# A nanobody against a Streptomyces HxlR family regulator

A tryptophan stood out on one helix of our target, an HxlR family transcriptional regulator from an unclassified Streptomyces, and the starting nanobody folded its CDR3 loop around it. Nothing was measured in a lab: every structure and outcome was computed.

Target sequence: MTRSRAQDPNVCGVTAAIAVIDGKWKTSLLWLLESGPHRPGELRRRLPGLTEKVLTQALREMAEDGLVRREVHDVLPPKTVYSLTGFGRDLAVAVNPMAEWGHRRLERLREDQGGHEREREREHEAAS

Starting nanobody: QVQLVESGGGLVQAGGSLRLSCAASGLDISNYILGWFRQAPGKEREFVAAIRVSGRTYYADSVKGRFTISRDNSKNTQYLQMNSLKPEDTAVYYCAARLGFGPPSEEYFQYWGQGTQVTVSS

In silico complex, binder last:
């Protein structure tokens, strides 16, 4: 969802929600921040493959969407900490039903894949 | 402020039963995967049981058939019924909670209790 479409009163709520978790890392960041504030280095250590540049961009987008809050503590050296807003926490909870549905889909895919392979083995045996 | 508080631990003879409770405050457990872990002296903490939001349950092989995890969302509390207890079940038991998405590691739970001691005498 682009920000300009958010002004349309007929925009689908599901489309609006998907737009703010779009991308590889945002649901994982949402999860990590749900349990409390994190420094950028902590987030990277828990998410292998996440580069500093990609993390910074994702957090900026999440802040623009009202999901996270960035705080810079006045110490030496300056300490940056990210946390969820109340709106961000509400979203984290709202994702759970979708995650449960997705888990059931993965179970069905594993079952279908196993059955398909057994059928092919039987067909090859019959042709021999 | 999220808080998970275990209760129901204690001393019991082998073959006996205990029921652990874990009351939550500051979060609605109906939205979380719930779990129990345990740590014996000198050992790493290990998985015992979990229950998904859907109600599907999972158990470590060592406790299958003897332990039952359950939840009562109306009381914001989860339970671990432990039957046929063995001295090997002696440990500090921790309740835990996490959201159902996010990093795939089973070791990452977002909230933890302080633990309750279970001691099984032979």
């Amino acid at each position: 969802m682009t920000r300009s479409r958010a002004q349309d009163p007929n925009v689908c709520g599901v489309t609006a929600a998907i737009a703010v978790i779009d991308g590889k890392w945002k649901t994982s960041l949402l999860w990590l921040l749900e349990s409390g504030p994190h420094r950028p280095g902590e987030l990277r250590r828990r998410l292998p493959g996440l580069t500093e540049k990609v993390l910074t961009q994702a957090l900026r987008e999440m802040a623009e969407d009202g999901l996270v809050r960035r705080e810079v503590h006045d110490v030496l050296p300056p300490k940056t900490v990210y946390s969820l807003t109340g709106f961000g926490r509400d979203l984290a909870v709202a994702v759970n039903p979708m995650a449960e549905w997705g888990h059931r889909r993965l179970e069905r895919l594993r079952e279908d894949q196993g059955g398909h392979e057994r059928e092919r083995e039987r067909e090859h045996e019959a042709a021999s | 402020q999220v808080q998970l508080v275990e209760s129901g631990g204690g001393l019991v003879q082998a073959g006996g039963s205990l029921r652990l409770s874990c009351a939550a405050s500051g979060l609605d457990i109906s939205n979380y995967i719930l779990g129990w872990f345990r740590q014996a002296p000198g050992k790493e903490r290990e998985f015992v049981a979990a229950i998904r939001v859907s109600g599907r349950t999972y158990y470590a092989d060592s406790v299958k058939g003897r332990f039952t995890i359950s939840r009562d969302n109306s009381k914001n509390t989860q339970y671990l019924q432990m039957n046929s207890l063995k001295p090997e079940d002696t440990a500090v038991y921790y309740c835990a909670a996490r959201l159902g998405f996010g990093p795939p590691s089973e070791e990452y739970f977002q909230y933890w209790g302080q633990g309750t001691q279970v001691t099984v005498s032979s």

Numbering runs sequentially along each chain, without an antibody scheme, making that tryptophan the target's W31. Substitutions were always in the nanobody, and each mutant was built from, and compared with, the best design so far.

## F to L at position 101, Y to R at position 108

In CDR3, F101 nestled among the target's T27, L30, W31, A92 and V95, while Y108 leaned on W31. When leucine and arginine replaced them, predicted binding declined steeply. No reliable pose emerged, perhaps because two rings had left the tryptophan at once.

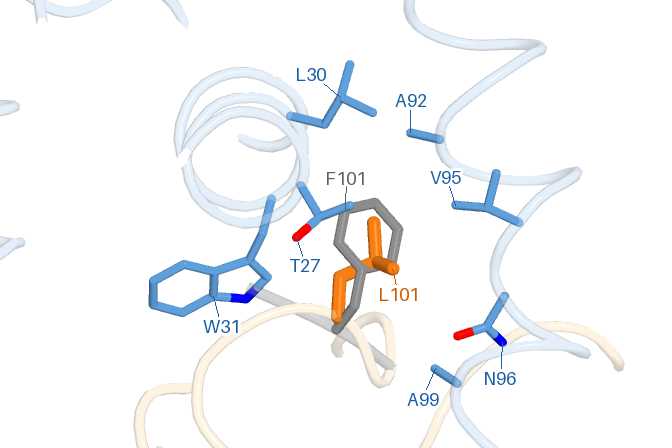
F to L at position 101 amid target T27, L30, W31 and V95, with the old side chain gray, the new orange and the target blue. These views use one predicted model apiece and draw its polar contacts as dashes; a bond that most other predictions lack is treated as absent in the text.

## N to T at position 31, R to G at position 52, R to Q at position 98

N31 in CDR1 touched target V93 and N96, R52 in CDR2 formed a salt bridge with target E100, and R98 in CDR3 lay against the tryptophan. In predicted binding, this mutant was far inferior. It could not be placed confidently, and the missing salt bridge was only one suspect.

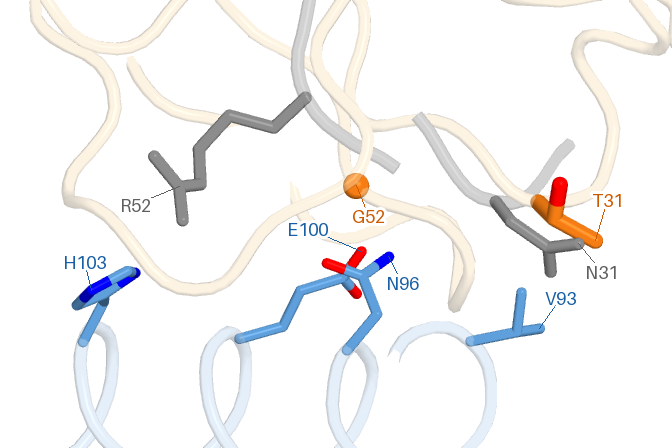
N to T at position 31 and R to G at position 52, near target V93, N96, E100 and H103.

## Y to F at position 32, R to G at position 98, F to P at position 101

Y32 in CDR1 hydrogen-bonded to target E34, while R98 and F101 flanked the tryptophan. Consider replacing all three, which greatly worsened modelled binding. The pose became uncertain; glycine and proline may have reshaped CDR3.

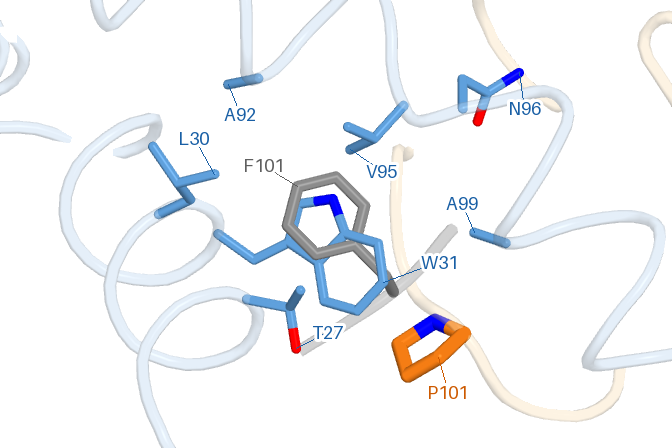
F to P at position 101, with target L30, W31 and V95.

## F to Y at position 101, Y to H at position 111

F101 sat in its largely hydrophobic pocket, and Y111, ending CDR3, touched target E34 and S35. Incorporating both substitutions boosted predicted affinity. Y101 gave up target L30 but reached N96 and A99 and hydrogen-bonded to the backbone of A92, a plausible source of the gain. H111 still bonded to target E34. Both were carried forward.

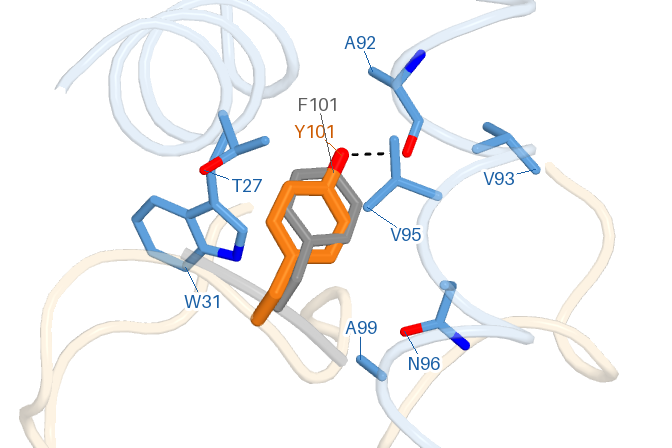
F to Y at position 101, with target W31, A92, N96 and A99.

## R to T at position 56, G to S at position 100, Y to F at position 101

R56 in CDR2 paired with target E107 but sat near the like-charged R110. G100 bonded through its backbone to target N96, and Y101 to target A92. This mutant, modelled with the target, seemed a stronger binder. T56 made no lasting contact, F101 lost the A92 bond, and S100 added hydrogen bonds to target N96 and E100. Those bonds, or relief from repulsion, might explain it. All three were kept.

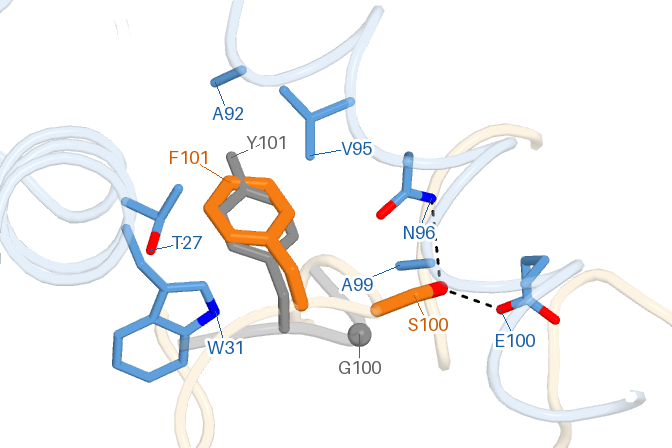
Y to F at position 101 and G to S at position 100, near target A92, N96 and E100.

## F to I at position 101

F101 again lined the pocket beside the tryptophan. When isoleucine was introduced, predicted binding declined. I101 lost target T27 and the backbone bond to W31, suggesting that a branched side chain fitted less well than a flat ring.

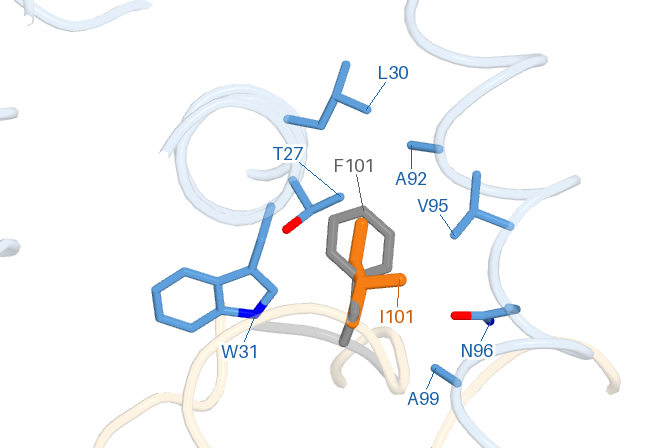
F to I at position 101, with target T27, L30 and W31.

## R to K at position 52, H to Y at position 111

R52 held target E100 and H103; H111 touched target E34 and S35. In computed binding, this mutant was much inferior. Y111 gained hydrogen bonds, including one to target R89, but K52 found no stable partner. Lysine probably could not reproduce the reach of arginine's forked tip, though neither substitution was tested alone.

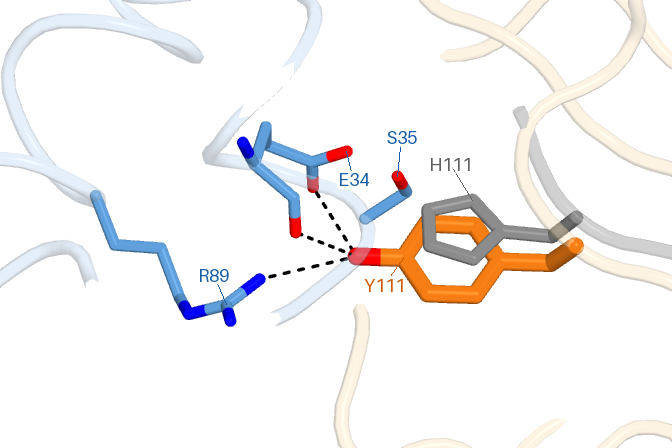
H to Y at position 111, with target E34, S35 and R89.

## L to F at position 99, S to G at position 100

L99 in CDR3 rested on target E34, A92 and N96, and S100 bonded to target N96 and E100. Consider this pair, which sharply worsened predicted binding. F99 traded target N96 for V93, glycine lost the serine's side-chain bonds, and H111 lost its bond to target E34. The bulkier ring may have nudged the loop aside.

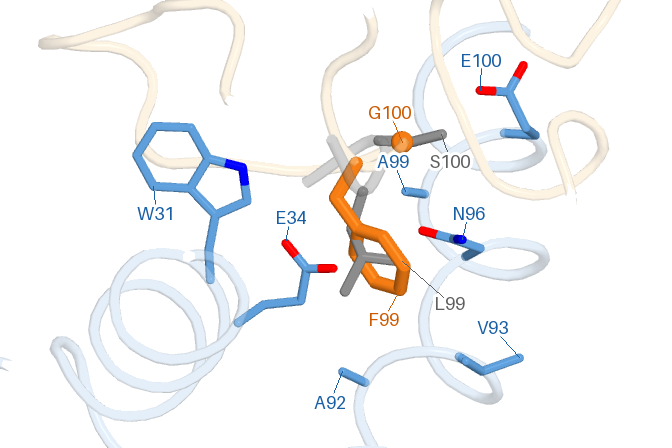
L to F at position 99 and S to G at position 100, near target E34, N96 and E100.

## Y to V at position 108

Y108 by now only grazed the tryptophan. Incorporating valine left predicted affinity about the same. V108 rested against target W31, so a ring seemed unnecessary here. The substitution was not kept.

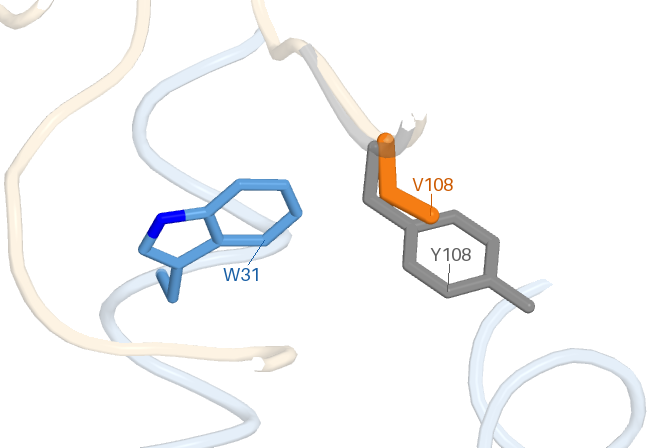
Y to V at position 108, beside target W31.

## I to F at position 33, Y to F at position 58, L to T at position 99

I33 in CDR1 brushed target E100, Y58 in CDR2 skimmed target H103 and E107, and L99 sat against target E34, A92 and N96. The modelled mutant seemed a far weaker binder. With no trustworthy pose, I could only suspect the loss of leucine's packing or crowding by F33.

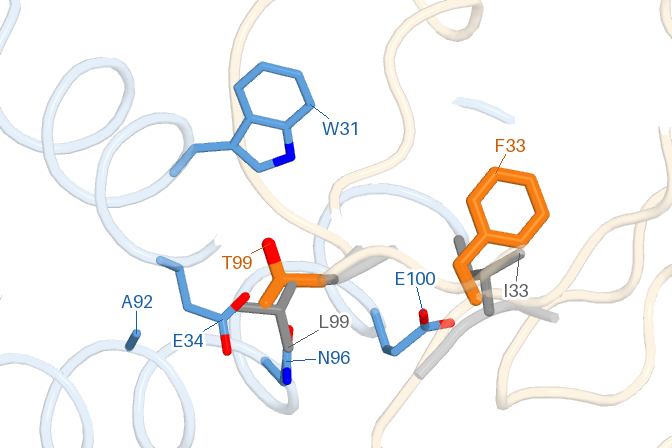
L to T at position 99 and I to F at position 33, near target E34, A92 and E100.

## N to Y at position 31, F to N at position 101

N31 touched target V93 and N96, and F101 occupied the pocket. When both were replaced, predicted binding fell steeply. Y31 preserved the old contacts, but N101 kept only the backbone bond to target W31. A small polar side chain presumably left the pocket unfilled.

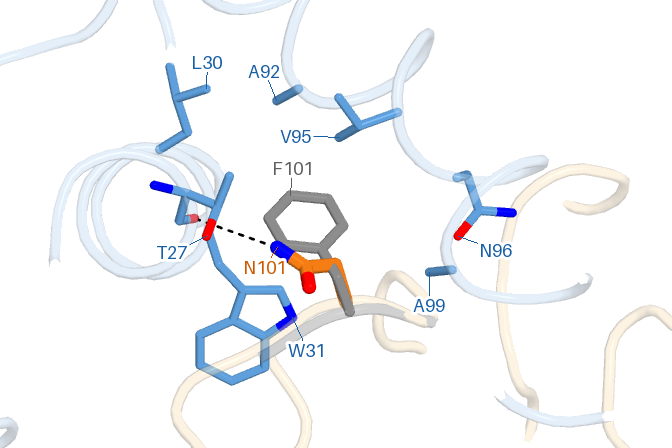
F to N at position 101, with target L30, W31 and V95.

## Y to R at position 32, S to A at position 100, G to W at position 102

Y32 bonded to target E34, S100 to target N96 and E100, and G102 in CDR3 hardly met the tryptophan. In predicted binding, this mutant was inferior. R32 formed a salt bridge with target E34, and W102 reached target S28, W31, L32 and L47. But alanine lacked serine's hydroxyl and the pose shifted, which perhaps outweighed those gains.

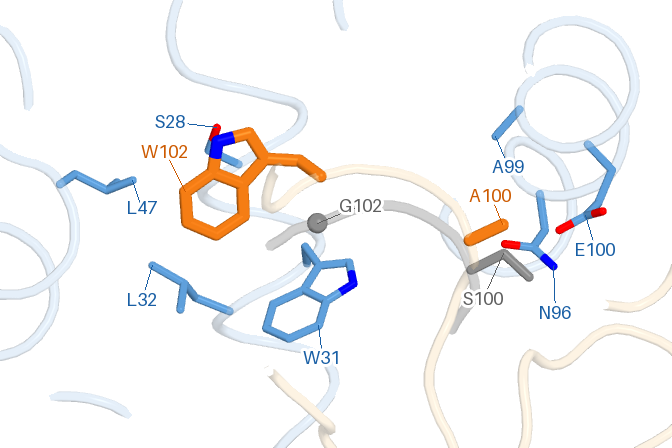
S to A at position 100 and G to W at position 102, near target S28, W31 and N96.

## F to N at position 101, G to R at position 102

F101 filled the pocket, with G102 at the tryptophan's edge. Consider changing both, which worsened computed binding. N101 touched only target V95, while R102 lay against target W31 and S128. The new contacts apparently could not replace the ring.

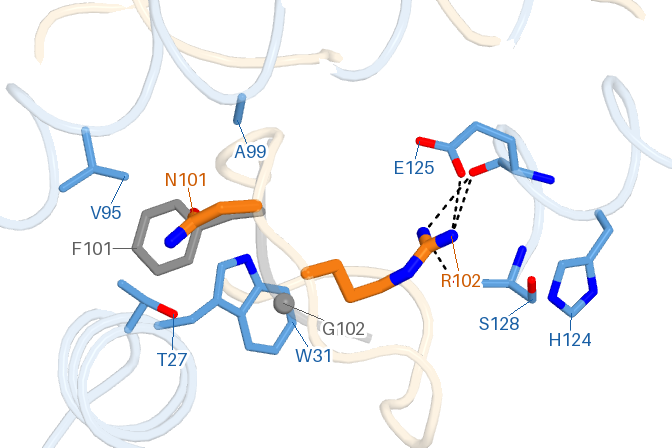
F to N at position 101 and G to R at position 102, near target W31, V95 and S128.

## R to Q at position 98, S to G at position 100

R98 lay on the tryptophan, and S100 linked target N96 and E100. Incorporating these substitutions greatly reduced predicted affinity and left no dependable pose. Earlier designs had docked with G100, so losing the arginine was the likelier cause.

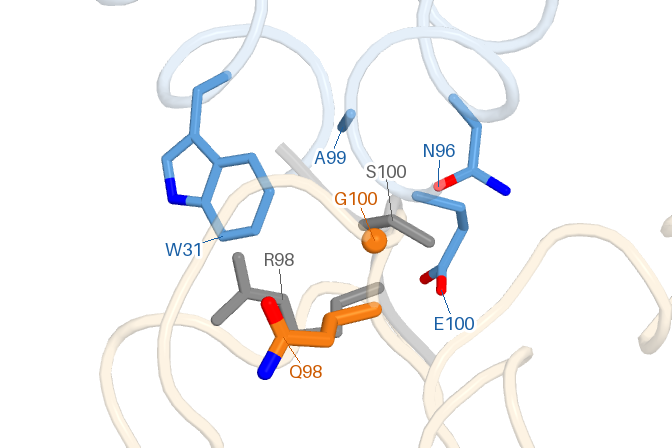
S to G at position 100 and R to Q at position 98, near target W31, N96 and E100.

## F to Y at position 101

F101 touched target T27, L30, W31, A92 and V95. The tyrosine mutant, modelled in complex, seemed a stronger binder. Y101 again reached target N96 and A99 and bonded to the A92 backbone, while Y32 gained a bond to target R89. This lone substitution suggested that the hydroxyl helped, and that the earlier gain with phenylalanine came from T56, S100 or both. Y101 was carried forward.

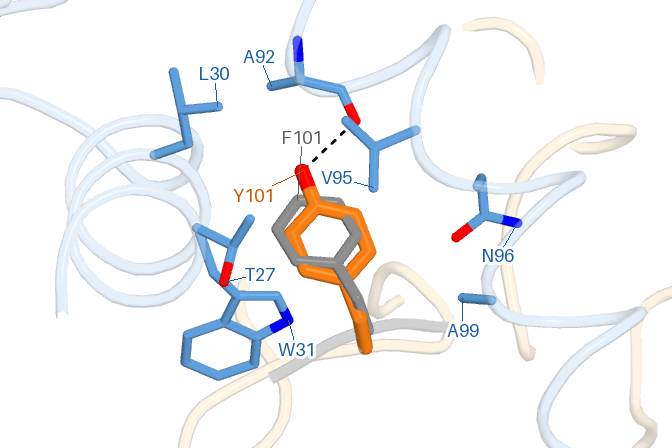
F to Y at position 101, with target W31, A92, N96 and A99.

## V to Y at position 53, L to M at position 99, P to L at position 103

V53 in CDR2 touched target E100. In CDR3, L99 bonded through its backbone to target W31, and P103 rested on target W31 and L47. When all three were replaced, predicted binding declined sharply. Y53 still met target E100, M99 lost the backbone bond, and L103 traded target L47 for L32. These modest shifts did not readily explain so large a drop.

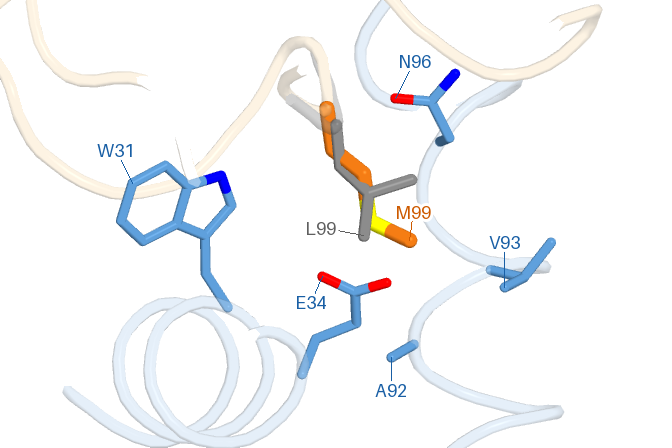
L to M at position 99, with target W31, E34, A92 and N96.

## What the target wanted

The best design overall carried T56, S100, Y101 and H111. It had a confidently modelled interface and was predicted to bind far better than the start.

Final nanobody: QVQLVESGGGLVQAGGSLRLSCAASGLDISNYILGWFRQAPGKEREFVAAIRVSGTTYYADSVKGRFTISRDNSKNTQYLQMNSLKPEDTAVYYCAARLSYGPPSEEYFQHWGQGTQVTVSS

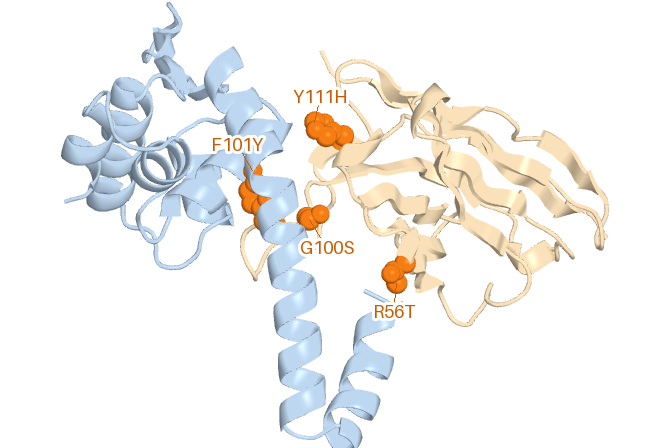
The final complex, target pale blue and nanobody pale orange, with side chains that differ from the start as orange spheres.

The predictions favored an aromatic ring at binder position 101, ideally tyrosine, lying beside target W31 and bonding to the A92 backbone. They also favored serine at 100 for target N96 and E100, leucine at 99, and arginines at 52, for target E100, and 98, against the tryptophan, though those four were only changed alongside other positions. The binder's Y32, Q110 and H111 supplied hydrogen bonds to target E34, while position 108 tolerated valine.

The predictions argued against non-aromatic residues at 101 and, less certainly, against bulk at 102, lysine at 52, or giving up R98 or L99.